# Nanobody design against a DUF2147 protein

The target is a DUF2147 domain-containing protein from Bacteroidota.

Target sequence: MKTYEIWPYSLVLVMFGLLPTAAIAQADKLVGVWLNQDKDGRIEIYERANRYFGKIVWLNEPNEPNGQPKRDEKNPDTSLRNRQLLNLILLKNLHYKGENQWDDGSIYDARNGQTYRCKATLRNPSTLDLRGYVGFSLLGRTTTWTRVSY

Starting nanobody, numbered sequentially: QVQLVESGGGLVQAGDSLRLSCAASGRDANIAFMGWFRQALGKEREFVAVIVAAFDSTYYTDSVKGRFTISRDNAKNTVYLQMNSLKPEDTAVYYCARLRPGNTDSFLKPEAYEYWGQGTQVTVSS

Co-folded model of the target and the binder:
Amino acid sequence: MKTYEIWPYSLVLVMFGLLPTAAIAQADKLVGVWLNQDKDGRIEIYERANRYFGKIVWLNEPNEPNGQPKRDEKNPDTSLRNRQLLNLILLKNLHYKGENQWDDGSIYDARNGQTYRCKATLRNPSTLDLRGYVGFSLLGRTTTWTRVSY
Amino acid sequence: QVQLVESGGGLVQAGDSLRLSCAASGRDANIAFMGWFRQALGKEREFVAVIVAAFDSTYYTDSVKGRFTISRDNAKNTVYLQMNSLKPEDTAVYYCARLRPGNTDSFLKPEAYEYWGQGTQVTVSS
Repeated sequence: MKTYEIWPYSLVLVMFGLLPTAAIAQADKLVGVWLNQDKDGRIEIYERANRYFGKIVWLNEPNEPNGQPKRDEKNPDTSLRNRQLLNLILLKNLHYKGENQWDDGSIYDARNGQTYRCKATLRNPSTLDLRGYVGFSLLGRTTTWTRVSY
Repeated sequence: QVQLVESGGGLVQAGDSLRLSCAASGRDANIAFMGWFRQALGKEREFVAVIVAAFDSTYYTDSVKGRFTISRDNAKNTVYLQMNSLKPEDTAVYYCARLRPGNTDSFLKPEAYEYWGQGTQVTVSS
């Protein structure tokens, strides 16, 4: 009688416990500070609740000519127009899809107040392709960001 | 408030060309995401073309591809629709519109647009 042959089930349980940890480590490769393609801003990408967000942590021109901080003046919600561009969260809700890809996020363009869908592909540890798009990615634009720090 | 004013419509013969203009004015009158729609007598308003400034990109309904070109002039805050090789089935009232912020995935649908021009009639005789 082989009542103690449950050892195979114990190995299966251990293997299931490791899968979420490996996916989290791969998804977190997006985290860090990135210089945008135009080199006029640095965006810190961070994780919250298994989604990825990005906020402006540096601008090469943070103030208007009159010395006042640049603000979100084009926002379609008038109650938000007084917030500064510095620390603005422009990337939201990117979800890791595997294979160095994140999708289903949004990107806000403060220059015109529009929000687009967003996906990202990590080309290598220091190079990120960020695509803003509409529809099924039929209309969009890809920019290349470079890592400043982890 | 944004105001949109179309112009350039008229009566032409099949094979002719027309250029429509859509001038945007008023507070916050950007042309960042603009579409052209048309409405033939007895029909629903239908999508014709869109221009998205952030992507430097255009998209057209199939029936006008290769004949119509949407473009913009930022200095004049104006969007254009160049209509070549016009056909009788192009006869409609043409409207320009600006997308409601946050409705980018629905750009084919009139309901996604918050500001509309008064329309300009295009009539193409055979």

All structures here, and all gains, losses and ties in binding, were estimated by computation rather than measured.

## F55W + Y59W

Predicted affinity decreased with F55W + Y59W, both in the nanobody's CDR2. F55 had rested against target Y116, G132, Y133, V134, L139, G140 and R141. Tryptophan kept all but V134, while binder A54 lost target Y116. W59 met target L138 and L139 just as tyrosine had. The larger rings found no new partners, though neither can be blamed individually.

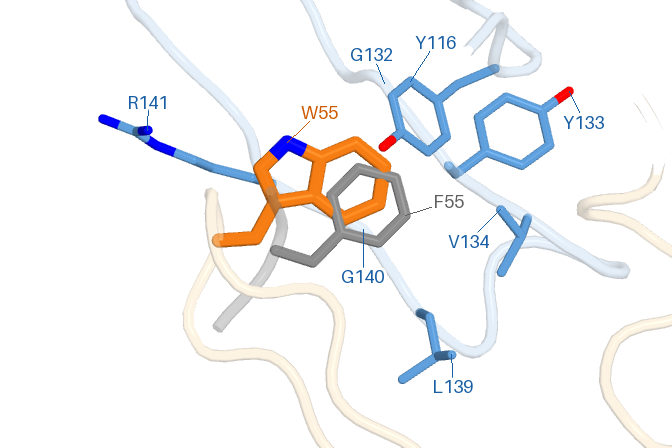
F55W is shown with the old side chain in gray, the new one in orange and target residues, including Y116, V134 and L139, in blue. Dashes in these pictures mark polar contacts in a single prediction; some don't hold up in repeat predictions, and the text doesn't count them.

## F33I + S106G

The F33I + S106G variant was predicted to bind better and became the working design. In CDR1, isoleucine kept phenylalanine's contact with target Y116 and added Q114. Position 106, in CDR3, had no stable partner before or after. Binder V52 and S57 gained contacts around target L139, although other contacts were lost, including binder D105's hydrogen bond to the target G135 backbone. A smaller hydrophobic side chain may have let the loops settle, but glycine's flexibility could also have contributed.

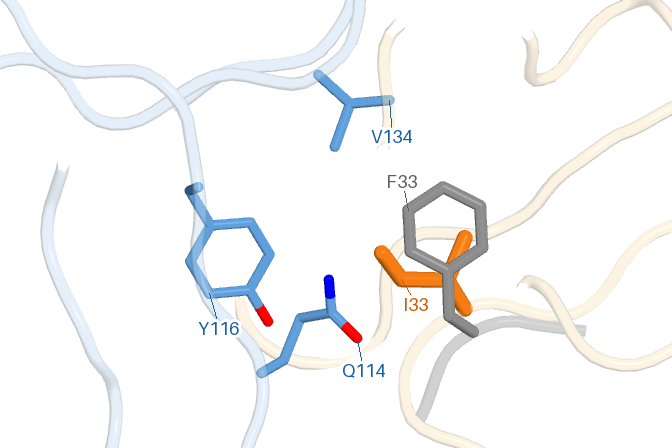
F33I is shown beside target Q114, Y116 and V134.

## A32H

With A32H in CDR1, predicted affinity increased, and the change was carried forward. Alanine had touched only target N112, whereas histidine also reached Q114. Its polar ring plausibly suits these amide side chains while covering more surface. Binder T104 also gained target T115, while binder S57 lost a hydrogen bond to the target G140 backbone.

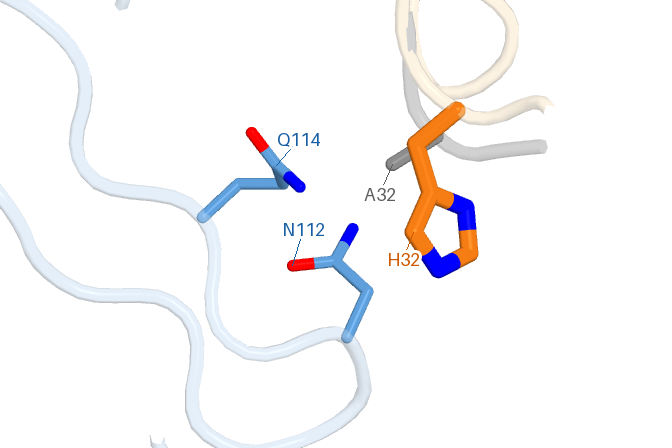
A32H is shown with target N112 and Q114.

## H32P

H32P was predicted to bind worse than the working design. Like alanine, proline touched target N112 but not Q114, supporting the idea that histidine's reach mattered. Proline may also have constrained CDR1 unfavorably. Over in CDR3, binder T104 traded its packing against target T115, Y116 and R117 for V134.

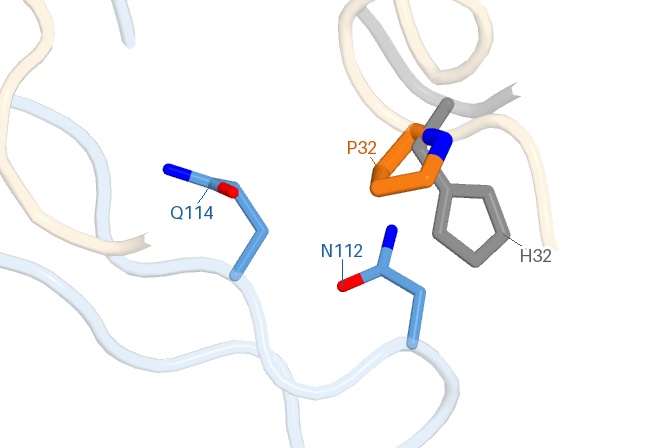
H32P is shown with target N112 and Q114.

## F55M

F55M left predicted affinity essentially unchanged and was not adopted. Methionine preserved the contacts with target Y116, G132, G140 and R141 but gave up Y133 and L139. Meanwhile, binder V50 reached target L139, and binder S57 regained its hydrogen bond to target G140. A flexible hydrophobic chain could apparently replace the ring, perhaps because its neighbors compensated.

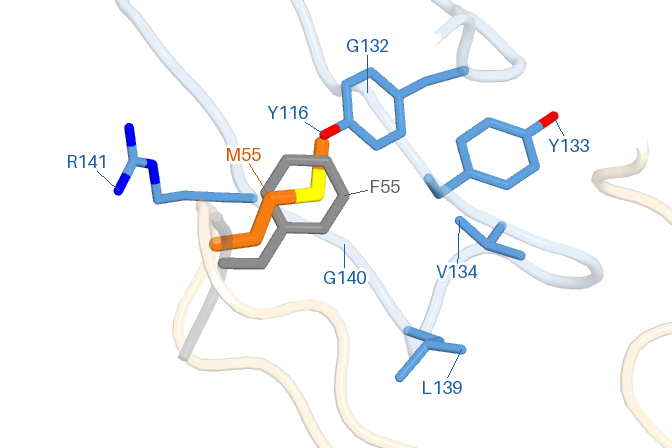
F55M is shown among target residues including Y116, G132, G140 and R141.

## A54Y

Predicted affinity decreased for A54Y in CDR2. Tyrosine retained alanine's backbone hydrogen bond to target R141, packed against R111 and R141, and hydrogen-bonded to R111. However, binder T104 again moved from target T115, Y116 and R117 toward V134. The new contacts looked favorable, so the ring's bulk may have carried a cost elsewhere in the fit.

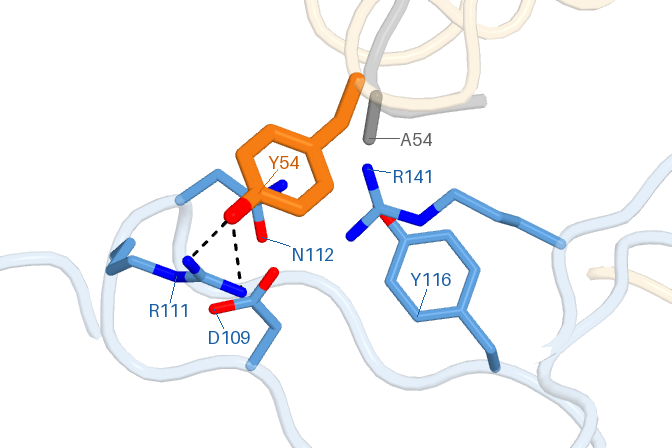
A54Y is shown near target R111, Y116 and R141.

## V52I

The CDR2 change V52I was predicted to bind about as well as the working design, and valine stayed. Both branched hydrophobic residues lay against target V134, so the extra carbon added no partner. Binder T104 lost target T115 and R117 here too, suggesting that this shift need not be costly.

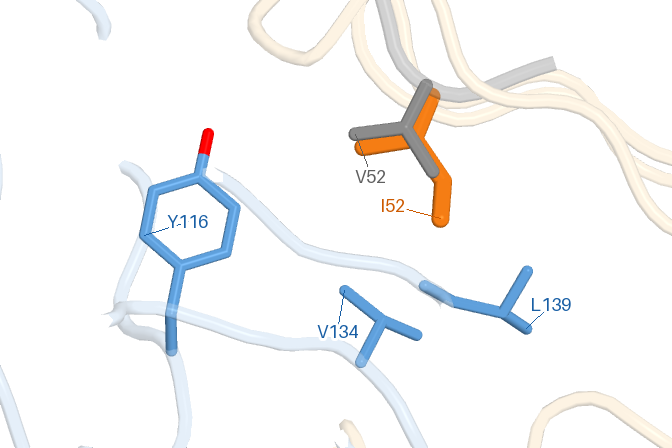
V52I is shown with target Y116, V134 and L139.

## Y59P

Y59P produced a large decrease in predicted affinity. Tyrosine had covered target L138 and L139, but proline reached only L139. Binder F55 picked up target V134. Besides shrinking a hydrophobic contact, proline removes a backbone hydrogen-bond donor and may have distorted this edge of CDR2.

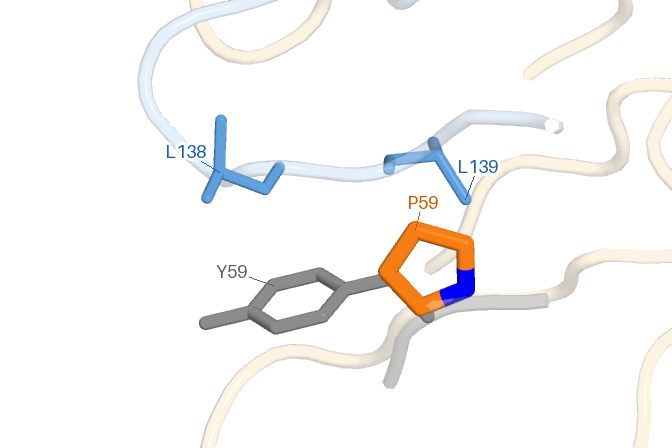
Y59P is shown beside target L138 and L139.

## I33D

I33D was predicted to bind much worse. Aspartate exchanged isoleucine's contact with target Q114 for packing and a hydrogen bond with Y116. Binder H32 also lost target Q114, and binder A54 lost its backbone hydrogen bond to target R141. Partly burying a charge probably cost more than the new hydrogen bond repaid.

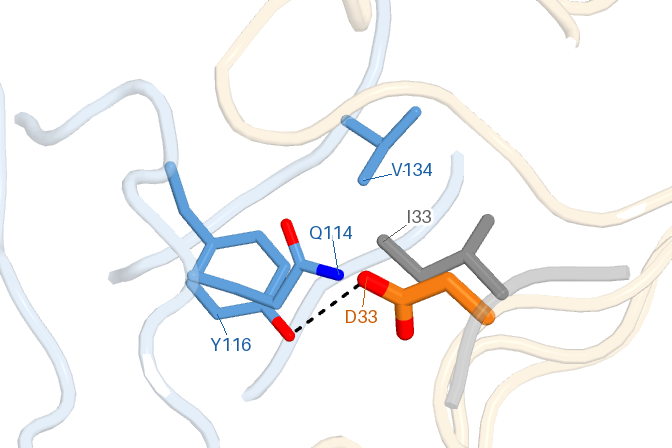
I33D is shown with target Q114, Y116 and V134.

## D28S + F107Y

Predicted affinity decreased sharply with D28S + F107Y. In CDR1, serine gave up aspartate's salt bridge to target R81 and found no lasting replacement. In CDR3, tyrosine kept phenylalanine's contacts with target V134, G135 and L139 but lost F136. Either the missing charge or a hydroxyl on this hydrophobic patch could have been responsible.

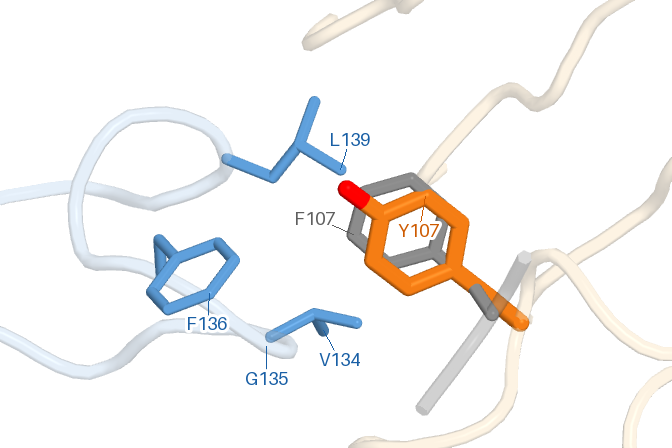
F107Y is shown against target V134, G135, F136 and L139.

## S57W

The S57W variant was predicted to bind far worse. Serine, in CDR2, had sat against target L139. With tryptophan, the complex could not be modelled reliably, so its contacts are unknown. A likely explanation is that the space was too tight for so large a ring.

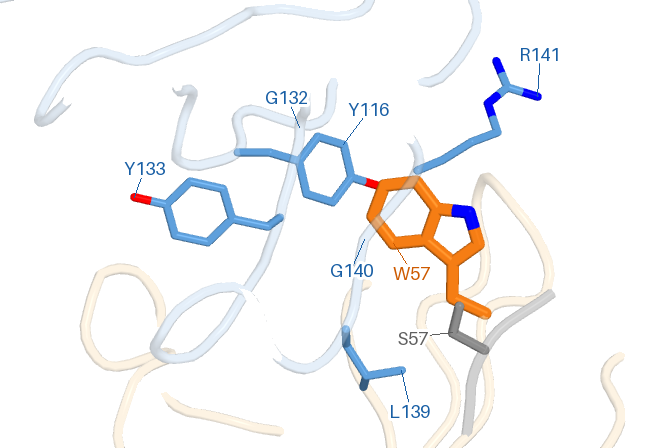
S57W is shown near target residues including L139, G140 and R141.

## V52M + S57Y

V52M + S57Y also brought a steep decrease in predicted affinity. Valine had contacted target V134 and serine target L139, but the variant yielded no trustworthy binding arrangement. Another large ring at binder position 57 fits the crowding explanation, although methionine's share remains unknown.

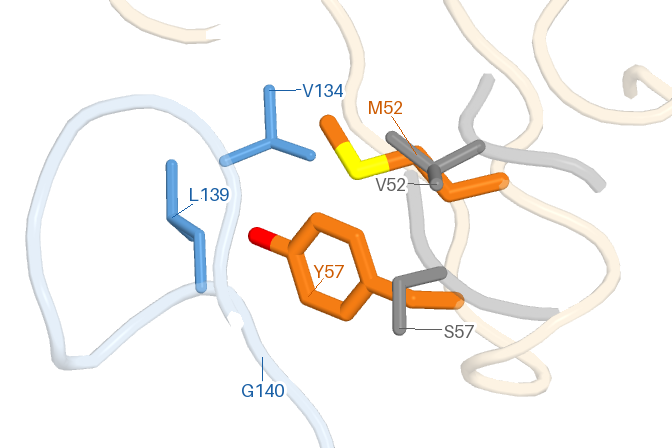
V52M + S57Y is shown with target V134, L139 and G140.

## D28Y

D28Y was predicted to bind worse. Tyrosine packed against target R81 and hydrogen-bonded to it, but could not reproduce aspartate's salt bridge. Binder H32 also lost target Q114. Both variants that removed this negative charge fared worse, suggesting that R81 favors an acidic partner.

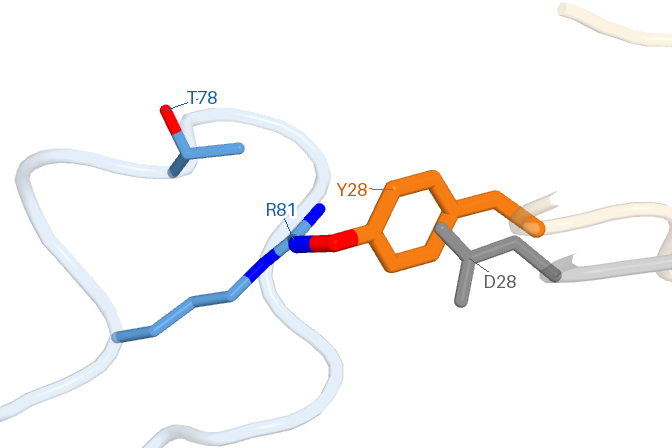
D28Y is shown beside target T78 and R81.

## T104P

Predicted affinity increased with T104P in CDR3, making this the working design. Like threonine, proline packed against target T115, Y116 and R117 and kept a backbone-to-backbone hydrogen bond with G135. The unchanged contacts did not explain the gain. Since T104 had shifted in several variants, proline may have helped by holding the loop in its bound shape.

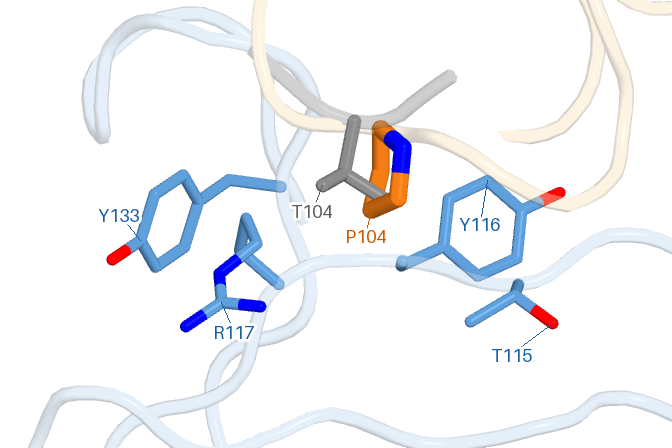
T104P is shown with target T115, Y116, R117 and Y133.

## I33S + D105E

The I33S + D105E variant was predicted to bind much worse. Isoleucine had lightly brushed target Q114, Y116 and V134, whereas serine grazed only Q114. In CDR3, glutamate failed to keep aspartate's salt bridge to target R117, and binder P104 lost R117 too. The same charge on a longer chain may have been misplaced, but the polar residue at 33 could also have hurt.

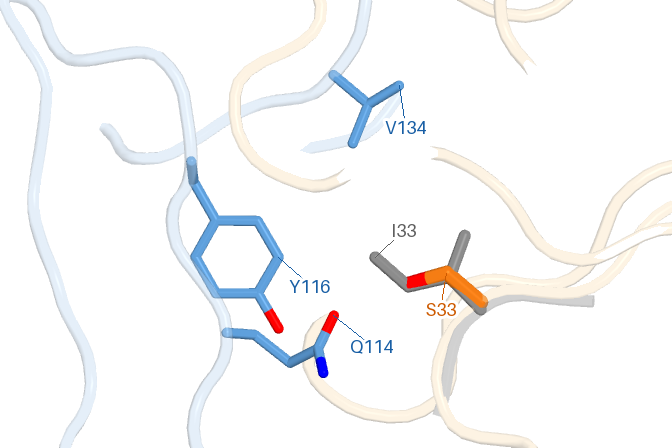
I33S is shown near target Q114, Y116 and V134.

## T58Y + L108G

Predicted affinity stayed about level with T58Y + L108G, and the pair was not kept. In CDR2, tyrosine only skimmed target L139, as threonine had. In CDR3, glycine lost leucine's faint contact with target F136. Both positions appeared peripheral, although opposing effects could have cancelled.

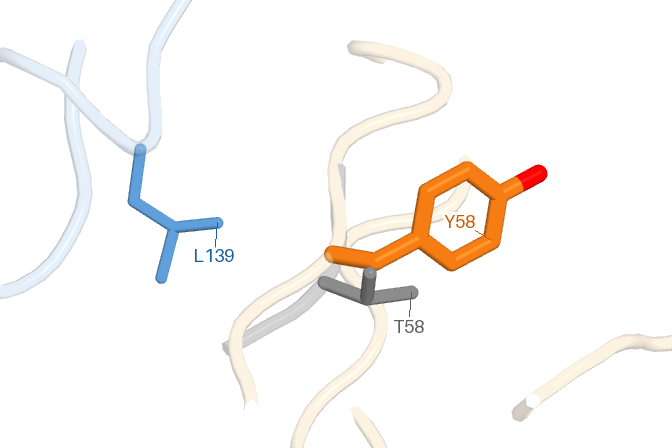
T58Y is shown beside target L139.

## The final design

The best design overall carried A32H + F33I + T104P + S106G and was predicted to bind far better than the starting nanobody, with a confidently modelled interface.

Final sequence: QVQLVESGGGLVQAGDSLRLSCAASGRDANIHIMGWFRQALGKEREFVAVIVAAFDSTYYTDSVKGRFTISRDNAKNTVYLQMNSLKPEDTAVYYCARLRPGNPDGFLKPEAYEYWGQGTQVTVSS

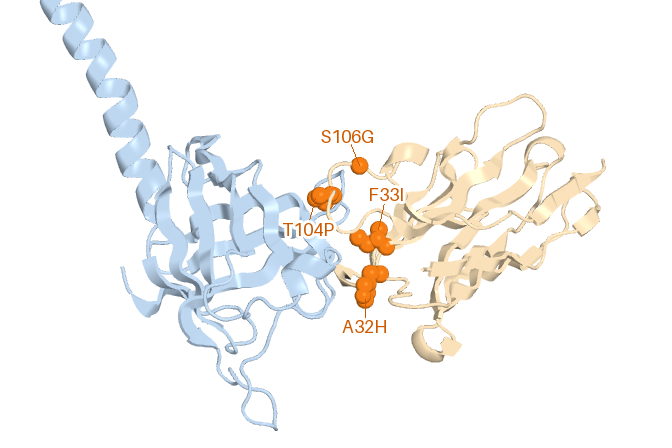
The whole final complex is shown with the target in pale blue, the binder in pale orange and side chains that differ from the start as orange spheres.

## What the target wants from a binder

The predictions favor hydrophobic cover for target Y116 and the stretch from G132 to R141. Binder F55, V52, Y59 and F107 supplied it, with methionine tolerated at 55 and isoleucine at 52. They also favor histidine at binder position 32 against target N112 and Q114, a hydrophobic residue at 33, and proline at 104 along target T115 to R117. Binder A54, P101 and P104 provided backbone hydrogen bonds to target R141, T115 and G135, respectively.

Aspartates at binder positions 28 and 105 appear best kept as partners for target R81 and R117, although the evidence for 105 came from a paired change. The predictions argue against large rings at binder positions 54 and 57, aspartate at 33, and proline at 32 or 59.